The target is an 8-oxo-dGTP diphosphatase from Bacillota.

Target sequence: MKQVTAAIIRQDNKVLIAQRAADDECGLLWEFPGGKLEEGETPEECITREIKEELNLDVEVIDIFTTSIYRYNSQDIKFTVFNVRLIGGNLRLNVHNQVKWVDINQLKNYNFMPADIEFVEKLVRDV

Starting nanobody, numbered sequentially along the chain: EVQLVESGGGVVQPGRSLRLSCAASGFTISDDDMHWVRQAPGKGLEWIGNINQNGILDYNPSLKSLVTISRDDSTNTLYLQMNSLRAEDTAIYYCARTSIKKYSGIYEAKMSWGKGTLVTVSS

Predicted structure:
């Protein structure tokens, strides 16, 4: 089963969301940044690596925000979503069209990747 | 069936303005998130901006001062107004639609693209 990690990166009452590149699969949709688990990697190592690679940000894993299994076409994908703390780095967009710091109550204004919709819903409920 | 047809492209002199249109059929344009994207010769796709289901506009920061997106719900048409055109604005301009649908408790994303309209900025 494919495993994917994602990060909830908070600053005050805002979370960081990223717009997928137009030429990417499901381009133009929004997501919480992250990526696929590599062989021999823990989910915590994965999310730290992915955030550095994609955004040039250094994060520290706090805990698990949620886990889910999402059926995508003929495959099940396990998501592990972490609460992380931003500890350094200088933002650089290596793969995304743009990023935004968005108040949780404004997330409904963005079209998210289908798997990420439940993460948005949970963020809204937990306020 | 969903169709997006761009028009209004052509050869235009630098410094001029041009308005592109995207006629939509098979869906109601105000129900979905509508985008403009361009591709300059030899380059990748560049997102220009969008107008979402709630009428909220967002733009690529590098283009924000040069473009305006609007939509006319009565004609089901998306527009891109471009001002002070430069040679680097030469590109194929596409409109695109993103839609989220729920089937059997599962969300699916759908993407629809037009065939594009060529804009050439040349003296």

Every structure here is predicted, and every effect is computed from a model's assessment of the interface rather than measured.

## Trial 1: positions 58, 106 and 107

The binder takes D to Y at position 58 in CDR2, with I to F at position 106 and Y to L at position 107 in CDR3. The modelled interface deteriorates sharply against the starting design, which remains the running best.

Originally, D58 forms a salt bridge with target K100 and a hydrogen bond with target Q98. Binder I106 only grazes target Y70, while Y107 hydrogen-bonds to that residue through its backbone and rests against target P114 and I117. The variant has no reliable pose, and the mutations' effects cannot be separated.

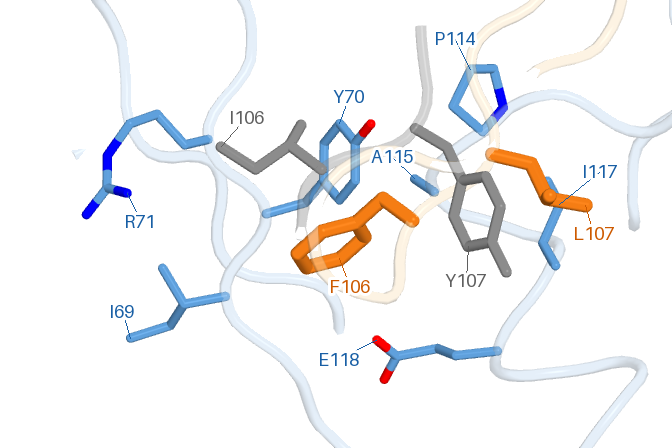
Y to L at position 107 and I to F at position 106 are overlaid on the earlier pose, with old side chains gray, new ones orange and target residues, including Y70, P114 and I117, blue. Dashes in these pictures mark polar contacts in a single prediction; the description keeps to bonds found in a majority of the models.

## Trial 2: positions 58, 100 and 109

D to G at position 58 comes with two CDR3 mutations, I to L at position 100 and A to V at position 109. Together they make the modelled interface deteriorate severely.

In the running best, binder I100 lies against target L29 and N111, and binder A109 against target P114. Both replacements stay hydrophobic but change shape, while glycine removes the charge at 58. Without a dependable pose, any of these could be responsible.

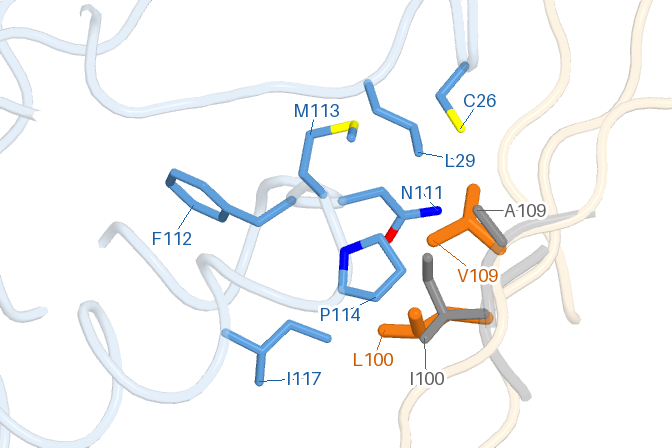
A to V at position 109 and I to L at position 100 are overlaid on the earlier pose near target L29, N111 and P114.

## Trial 3: position 58

D to Y at position 58 is now made alone, and the modelled interface again deteriorates sharply.

Tyrosine cannot reproduce the aspartate's salt bridge to target K100, and its ring may be too large for the space beside target Q98. Its placement is uncertain, but this mutation is enough for a large loss without the CDR3 changes of trial 1.

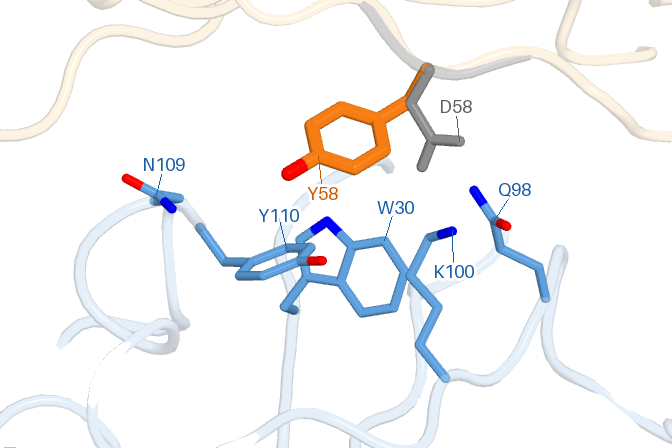
D to Y at position 58 is overlaid on the earlier pose beside target W30, Q98 and K100.

## Trial 4: position 56

With I to T at position 56 in CDR2, the modelled interface deteriorates.

Binder I56 sits against target N109. Threonine keeps the branched shape but is smaller and more polar, so it probably covers that residue less well. The prediction does not settle on a pose that could confirm this.

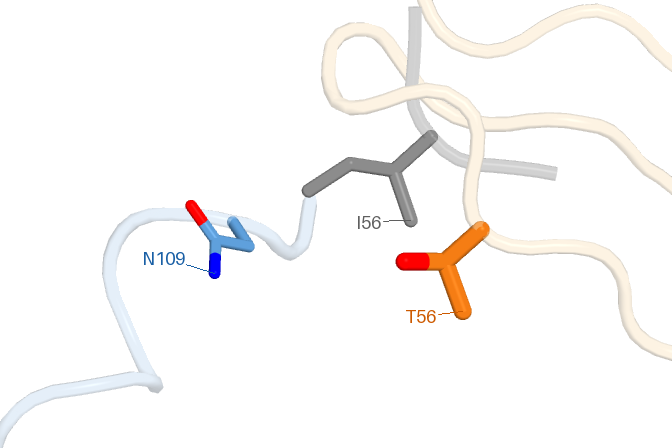
I to T at position 56 is shown with target N109.

## Trial 5: position 56

The next mutation is I to G at position 56. Here too the modelled interface deteriorates.

Glycine leaves no side chain to meet target N109, and the binder's placement becomes uncertain. Taken with threonine, this suggests that isoleucine's nonpolar bulk is useful even against a polar neighbour.

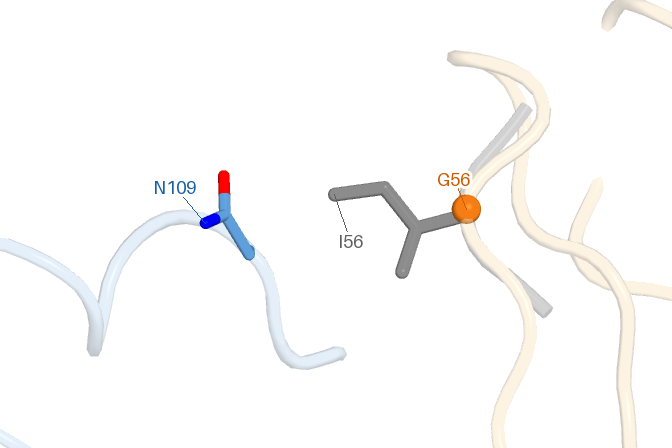
I to G at position 56 appears beside target N109.

## Trial 6: position 107

Y to G at position 107 in CDR3 causes the modelled interface to deteriorate greatly.

The mutation removes the ring that lies on target P114 and I117. Glycine could in principle keep the backbone hydrogen bond to target Y70, so lost packing or a looser loop is the likelier cause, although no trustworthy pose emerges.

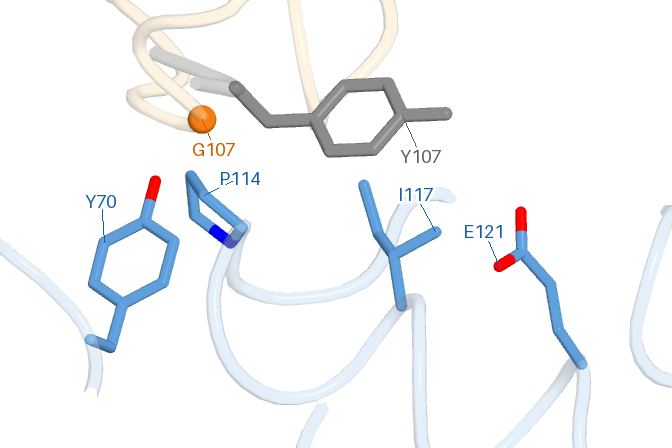
Y to G at position 107 is overlaid on the earlier pose among target Y70, P114, I117 and E121.

## Trial 7: position 58

After D to N at position 58, the modelled interface deteriorates, though less than with tyrosine.

Asparagine is close to aspartate in size and might still hydrogen-bond to target Q98, but it has no charge to pair with target K100. The new contacts are unresolved. The comparison suggests that the charge matters and that a similar polar shape only partly compensates.

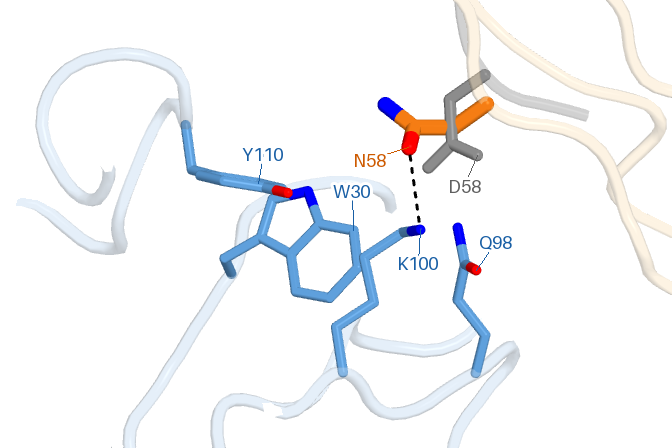
D to N at position 58 is shown with target W30, Q98, K100 and Y110.

## Trial 8: positions 52, 58 and 111

This trial combines N to T at position 52 and D to L at position 58 in CDR2 with M to H at position 111 in CDR3. The modelled interface deteriorates steeply.

Before the change, binder N52 hydrogen-bonds to the backbone of target N109, and binder M111 touches target G27 and L28. The variant cannot be placed reliably. Losing the D58 salt bridge is a plausible contributor, but the other mutations may add to the damage.

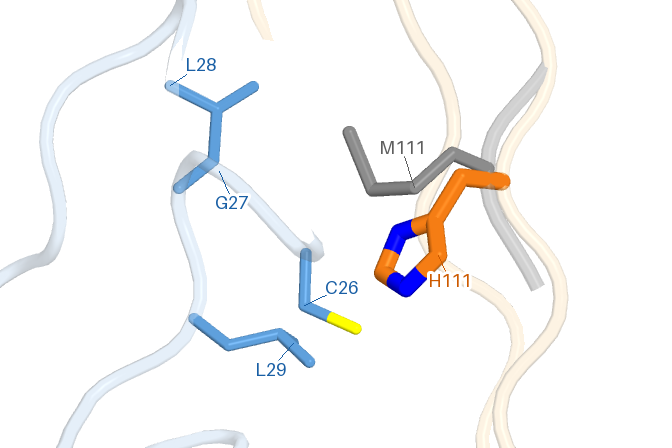
M to H at position 111 is overlaid on the earlier pose near target G27 and L28.

## Trial 9: position 58

On its own, D to A at position 58 makes the modelled interface deteriorate sharply.

Alanine can form neither the salt bridge to target K100 nor the hydrogen bond to target Q98. Although the pose is uncertain, so small a residue is unlikely to clash, which points to the missing polar interactions. That also fits the milder loss with asparagine.

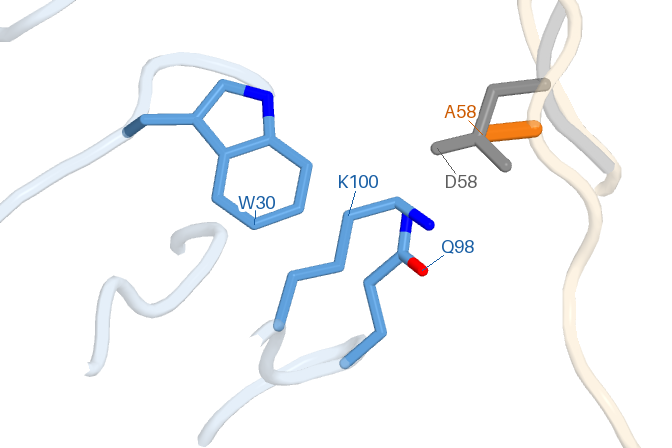
D to A at position 58 appears with target W30, Q98 and K100.

## Trial 10: positions 52, 58 and 98

The mutations are N to F at position 52, D to F at position 58 and, in CDR3, T to S at position 98. A large deterioration of the modelled interface follows.

The phenylalanines remove CDR2's polar links to target N109, Q98 and K100. Binder T98 rests on target L28 and L29 and hydrogen-bonds to target N111, and serine keeps its hydroxyl but drops its methyl group. No firm pose results, and serine's own effect stays unknown.

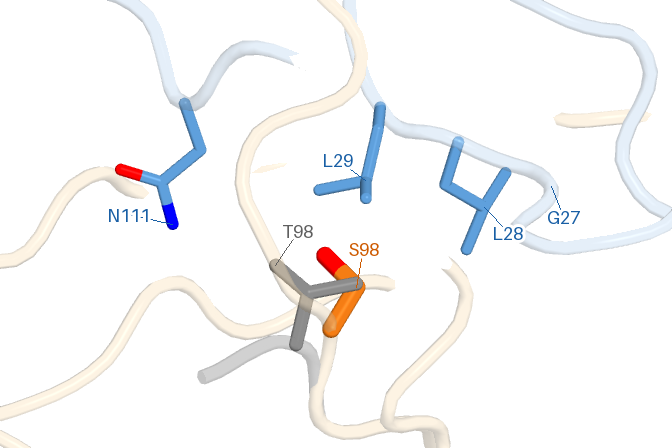
T to S at position 98 is overlaid on the earlier pose beside target L28, L29 and N111.

## Trial 11: position 52

N to Q at position 52 is the only mutation, and the modelled interface deteriorates severely.

Glutamine carries the same amide with which binder N52 bonds to the backbone of target N109, but one methylene farther out. A backbone partner has little freedom to adjust, so reach may be critical here. The variant's own contacts cannot be read reliably.

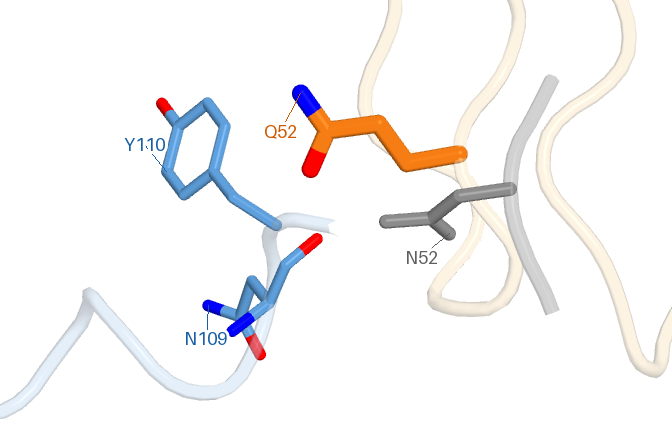
N to Q at position 52 is shown beside target N109 and Y110.

## Trial 12: position 35

In CDR1, H to V at position 35 leads the modelled interface to deteriorate greatly.

Binder H35 meets target L28, as do the framework residues V37, W47 and W113. Valine is chemically compatible with leucine but may be too short to replace the ring, and no dependable pose is found. The starting design is still the running best.

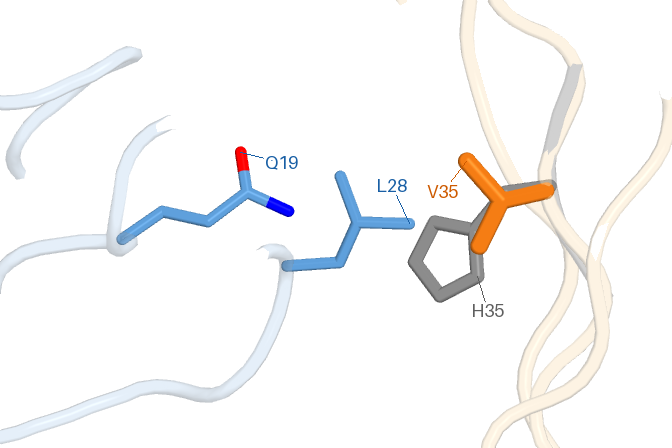
H to V at position 35 is overlaid on the earlier pose with target Q19 and L28.

## Trial 13: position 98

With T to I at position 98 in CDR3, the modelled interface improves, and this variant becomes the running best.

Isoleucine keeps the packing against target L28 and L29 but gives up threonine's hydrogen bond to target N111, which now bonds to binder D33. Binder I100 loses contact with target L29, and binder W113 with target L28. A larger nonpolar side chain probably suits these leucines better, with D33 taking over the polar role.

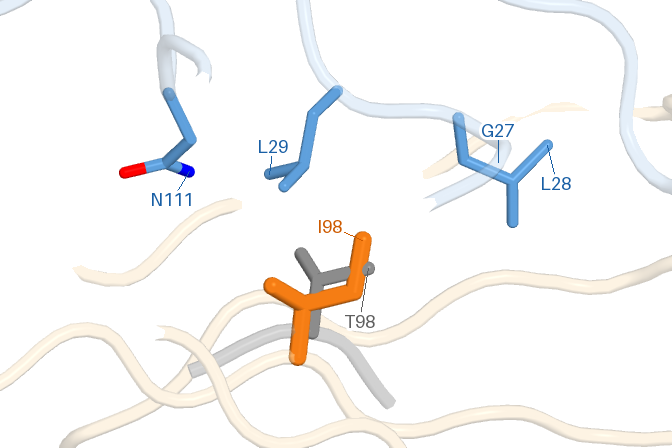
T to I at position 98 is shown among target G27, L28, L29 and N111.

## Trial 14: positions 52, 98 and 107

The new running best receives N to Q at position 52, I to V at position 98 and Y to V at position 107. The modelled interface deteriorates sharply, so none is kept.

In the running best, binder Y107 also hydrogen-bonds to target E121. Valine can supply neither that bond nor a broad ring against target P114 and I117, and at 98 it offers the target's leucines less surface. The pose is uncertain and the causes are entangled, though glutamine at 52 is already costly alone in trial 11.

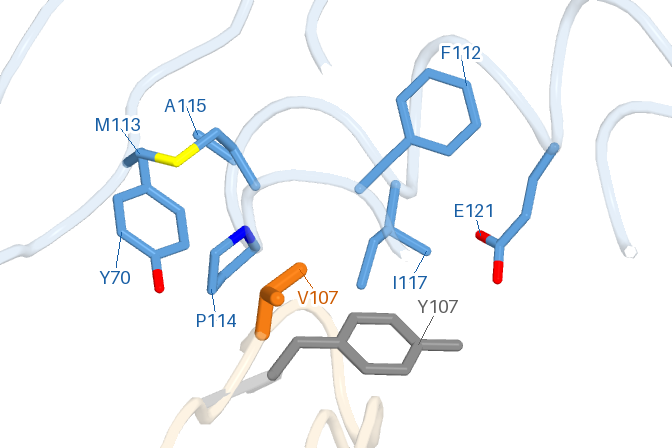
Y to V at position 107 is overlaid on the earlier pose near target Y70, P114, I117 and E121.

## Trial 15: positions 101, 104 and 108

CDR3 takes K to R at position 101, S to L at position 104 and E to H at position 108. The modelled interface improves, and all three join I98 in the running best.

Positions 101 and 104 make no consistent contact with the target before or after, and position 108 only brushes target P114 in either form. The contacts do not explain the gain, and no single mutation can be credited.

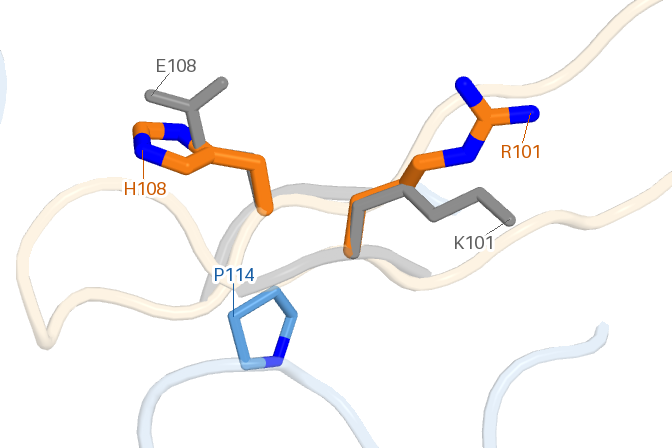
E to H at position 108 and K to R at position 101 are shown with target P114.

## Trial 16: position 111

M to K at position 111 in CDR3 makes the modelled interface deteriorate steeply, and methionine is retained.

Binder M111 lies against target G27, whereas lysine hydrogen-bonds to the backbone of target D24 and E25. New hydrogen bonds need not bring a net gain: these may fail to repay the lost packing and the cost of drawing a charged group out of water.

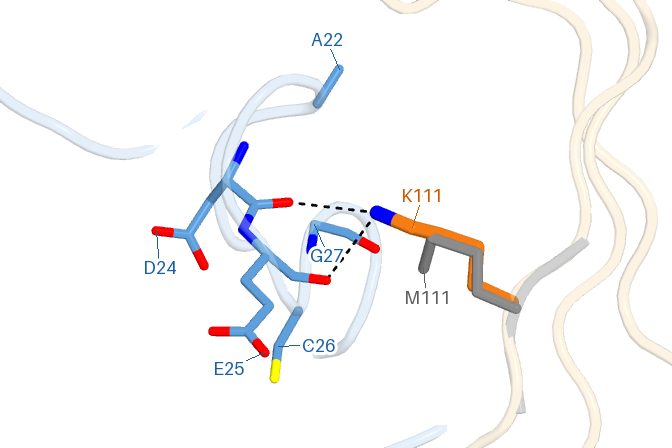
M to K at position 111 appears beside target D24, E25 and G27.

## Trial 17: position 33

Following D to N at position 33 in CDR1, the modelled interface deteriorates severely. The running best keeps D33.

Aspartate both touches and hydrogen-bonds to target N111. Asparagine still touches it, but that bond disappears, as does the one from binder Q53 to the same residue. Replacing a charged acceptor oxygen with a donor group appears to upset a shared network around the target's amide.

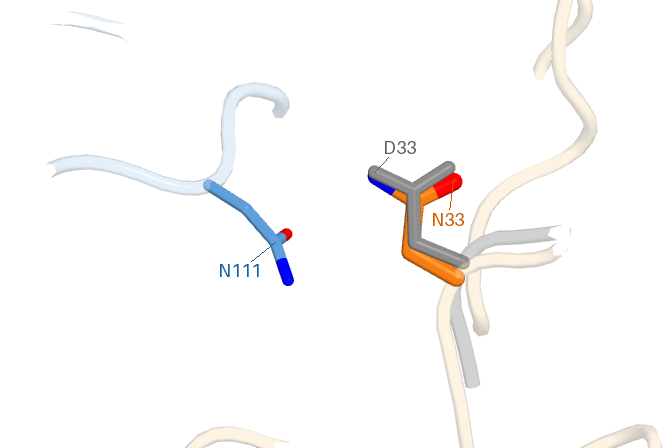
D to N at position 33 is shown with target N111.

## Trial 18: position 106

The mutation is I to Q at position 106 in CDR3. The modelled interface improves, and the running best takes up Q106.

Where isoleucine only skims target Y70, glutamine settles against target Y70 and R71 and hydrogen-bonds to the R71 backbone. Its longer, flexible side chain seems to provide both the reach and the polar tip that this site can use.

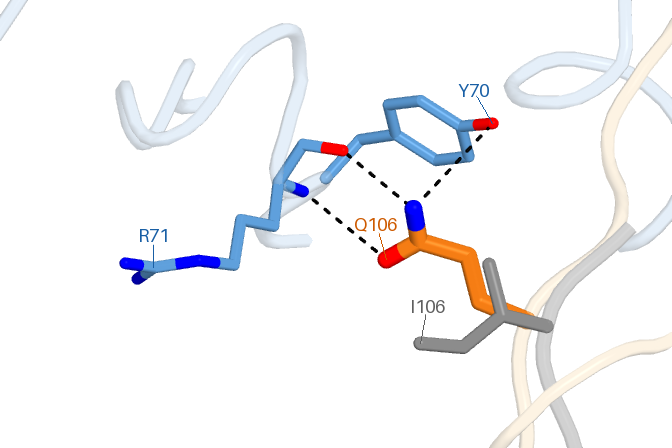
I to Q at position 106 is shown beside target Y70 and R71.

## The resulting design

The overall best is the design from trial 18. It carries T to I at position 98, K to R at position 101, S to L at position 104, I to Q at position 106 and E to H at position 108, all in CDR3. Its modelled interface improves greatly over the start and is predicted with confidence.

Final sequence: EVQLVESGGGVVQPGRSLRLSCAASGFTISDDDMHWVRQAPGKGLEWIGNINQNGILDYNPSLKSLVTISRDDSTNTLYLQMNSLRAEDTAIYYCARISIRKYLGQYHAKMSWGKGTLVTVSS

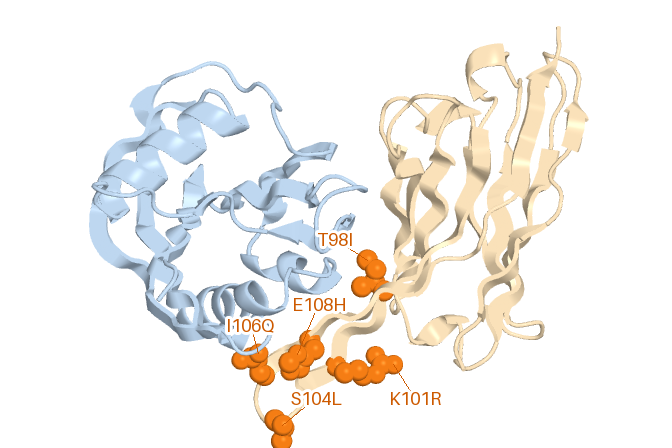
The whole final complex is shown with the target pale blue, the binder pale orange and the side chains that differ from the start as orange spheres.

## What this target wants

In CDR1 and CDR2, the predictions favor precisely matched polar groups: aspartate at 58 for target K100 and Q98, asparagine at 52 for the backbone of target N109, and aspartate at 33, alongside Q53, for target N111. They also prefer histidine to valine at 35, against target L28, and isoleucine to smaller residues at 56. Framework L45 and W47 contact the target too, but are untested.

In CDR3, they favor nonpolar isoleucine at 98 against target L28 and L29, a long polar side chain at 106 reaching the backbone of target R71, and tyrosine at 107 against target P114, I117 and E121. Binder I100 and A109 add packing but are never varied alone, and R101, L104 and H108 are supported only as a group.

The predictions argue against removing the charge at binder position 33 or 58, lengthening 52, shrinking 35, 56 or 107, and placing lysine at 111. Even conservative swaps, such as D to N or N to Q, are predicted to be costly where the target's polar groups already have a fitting partner.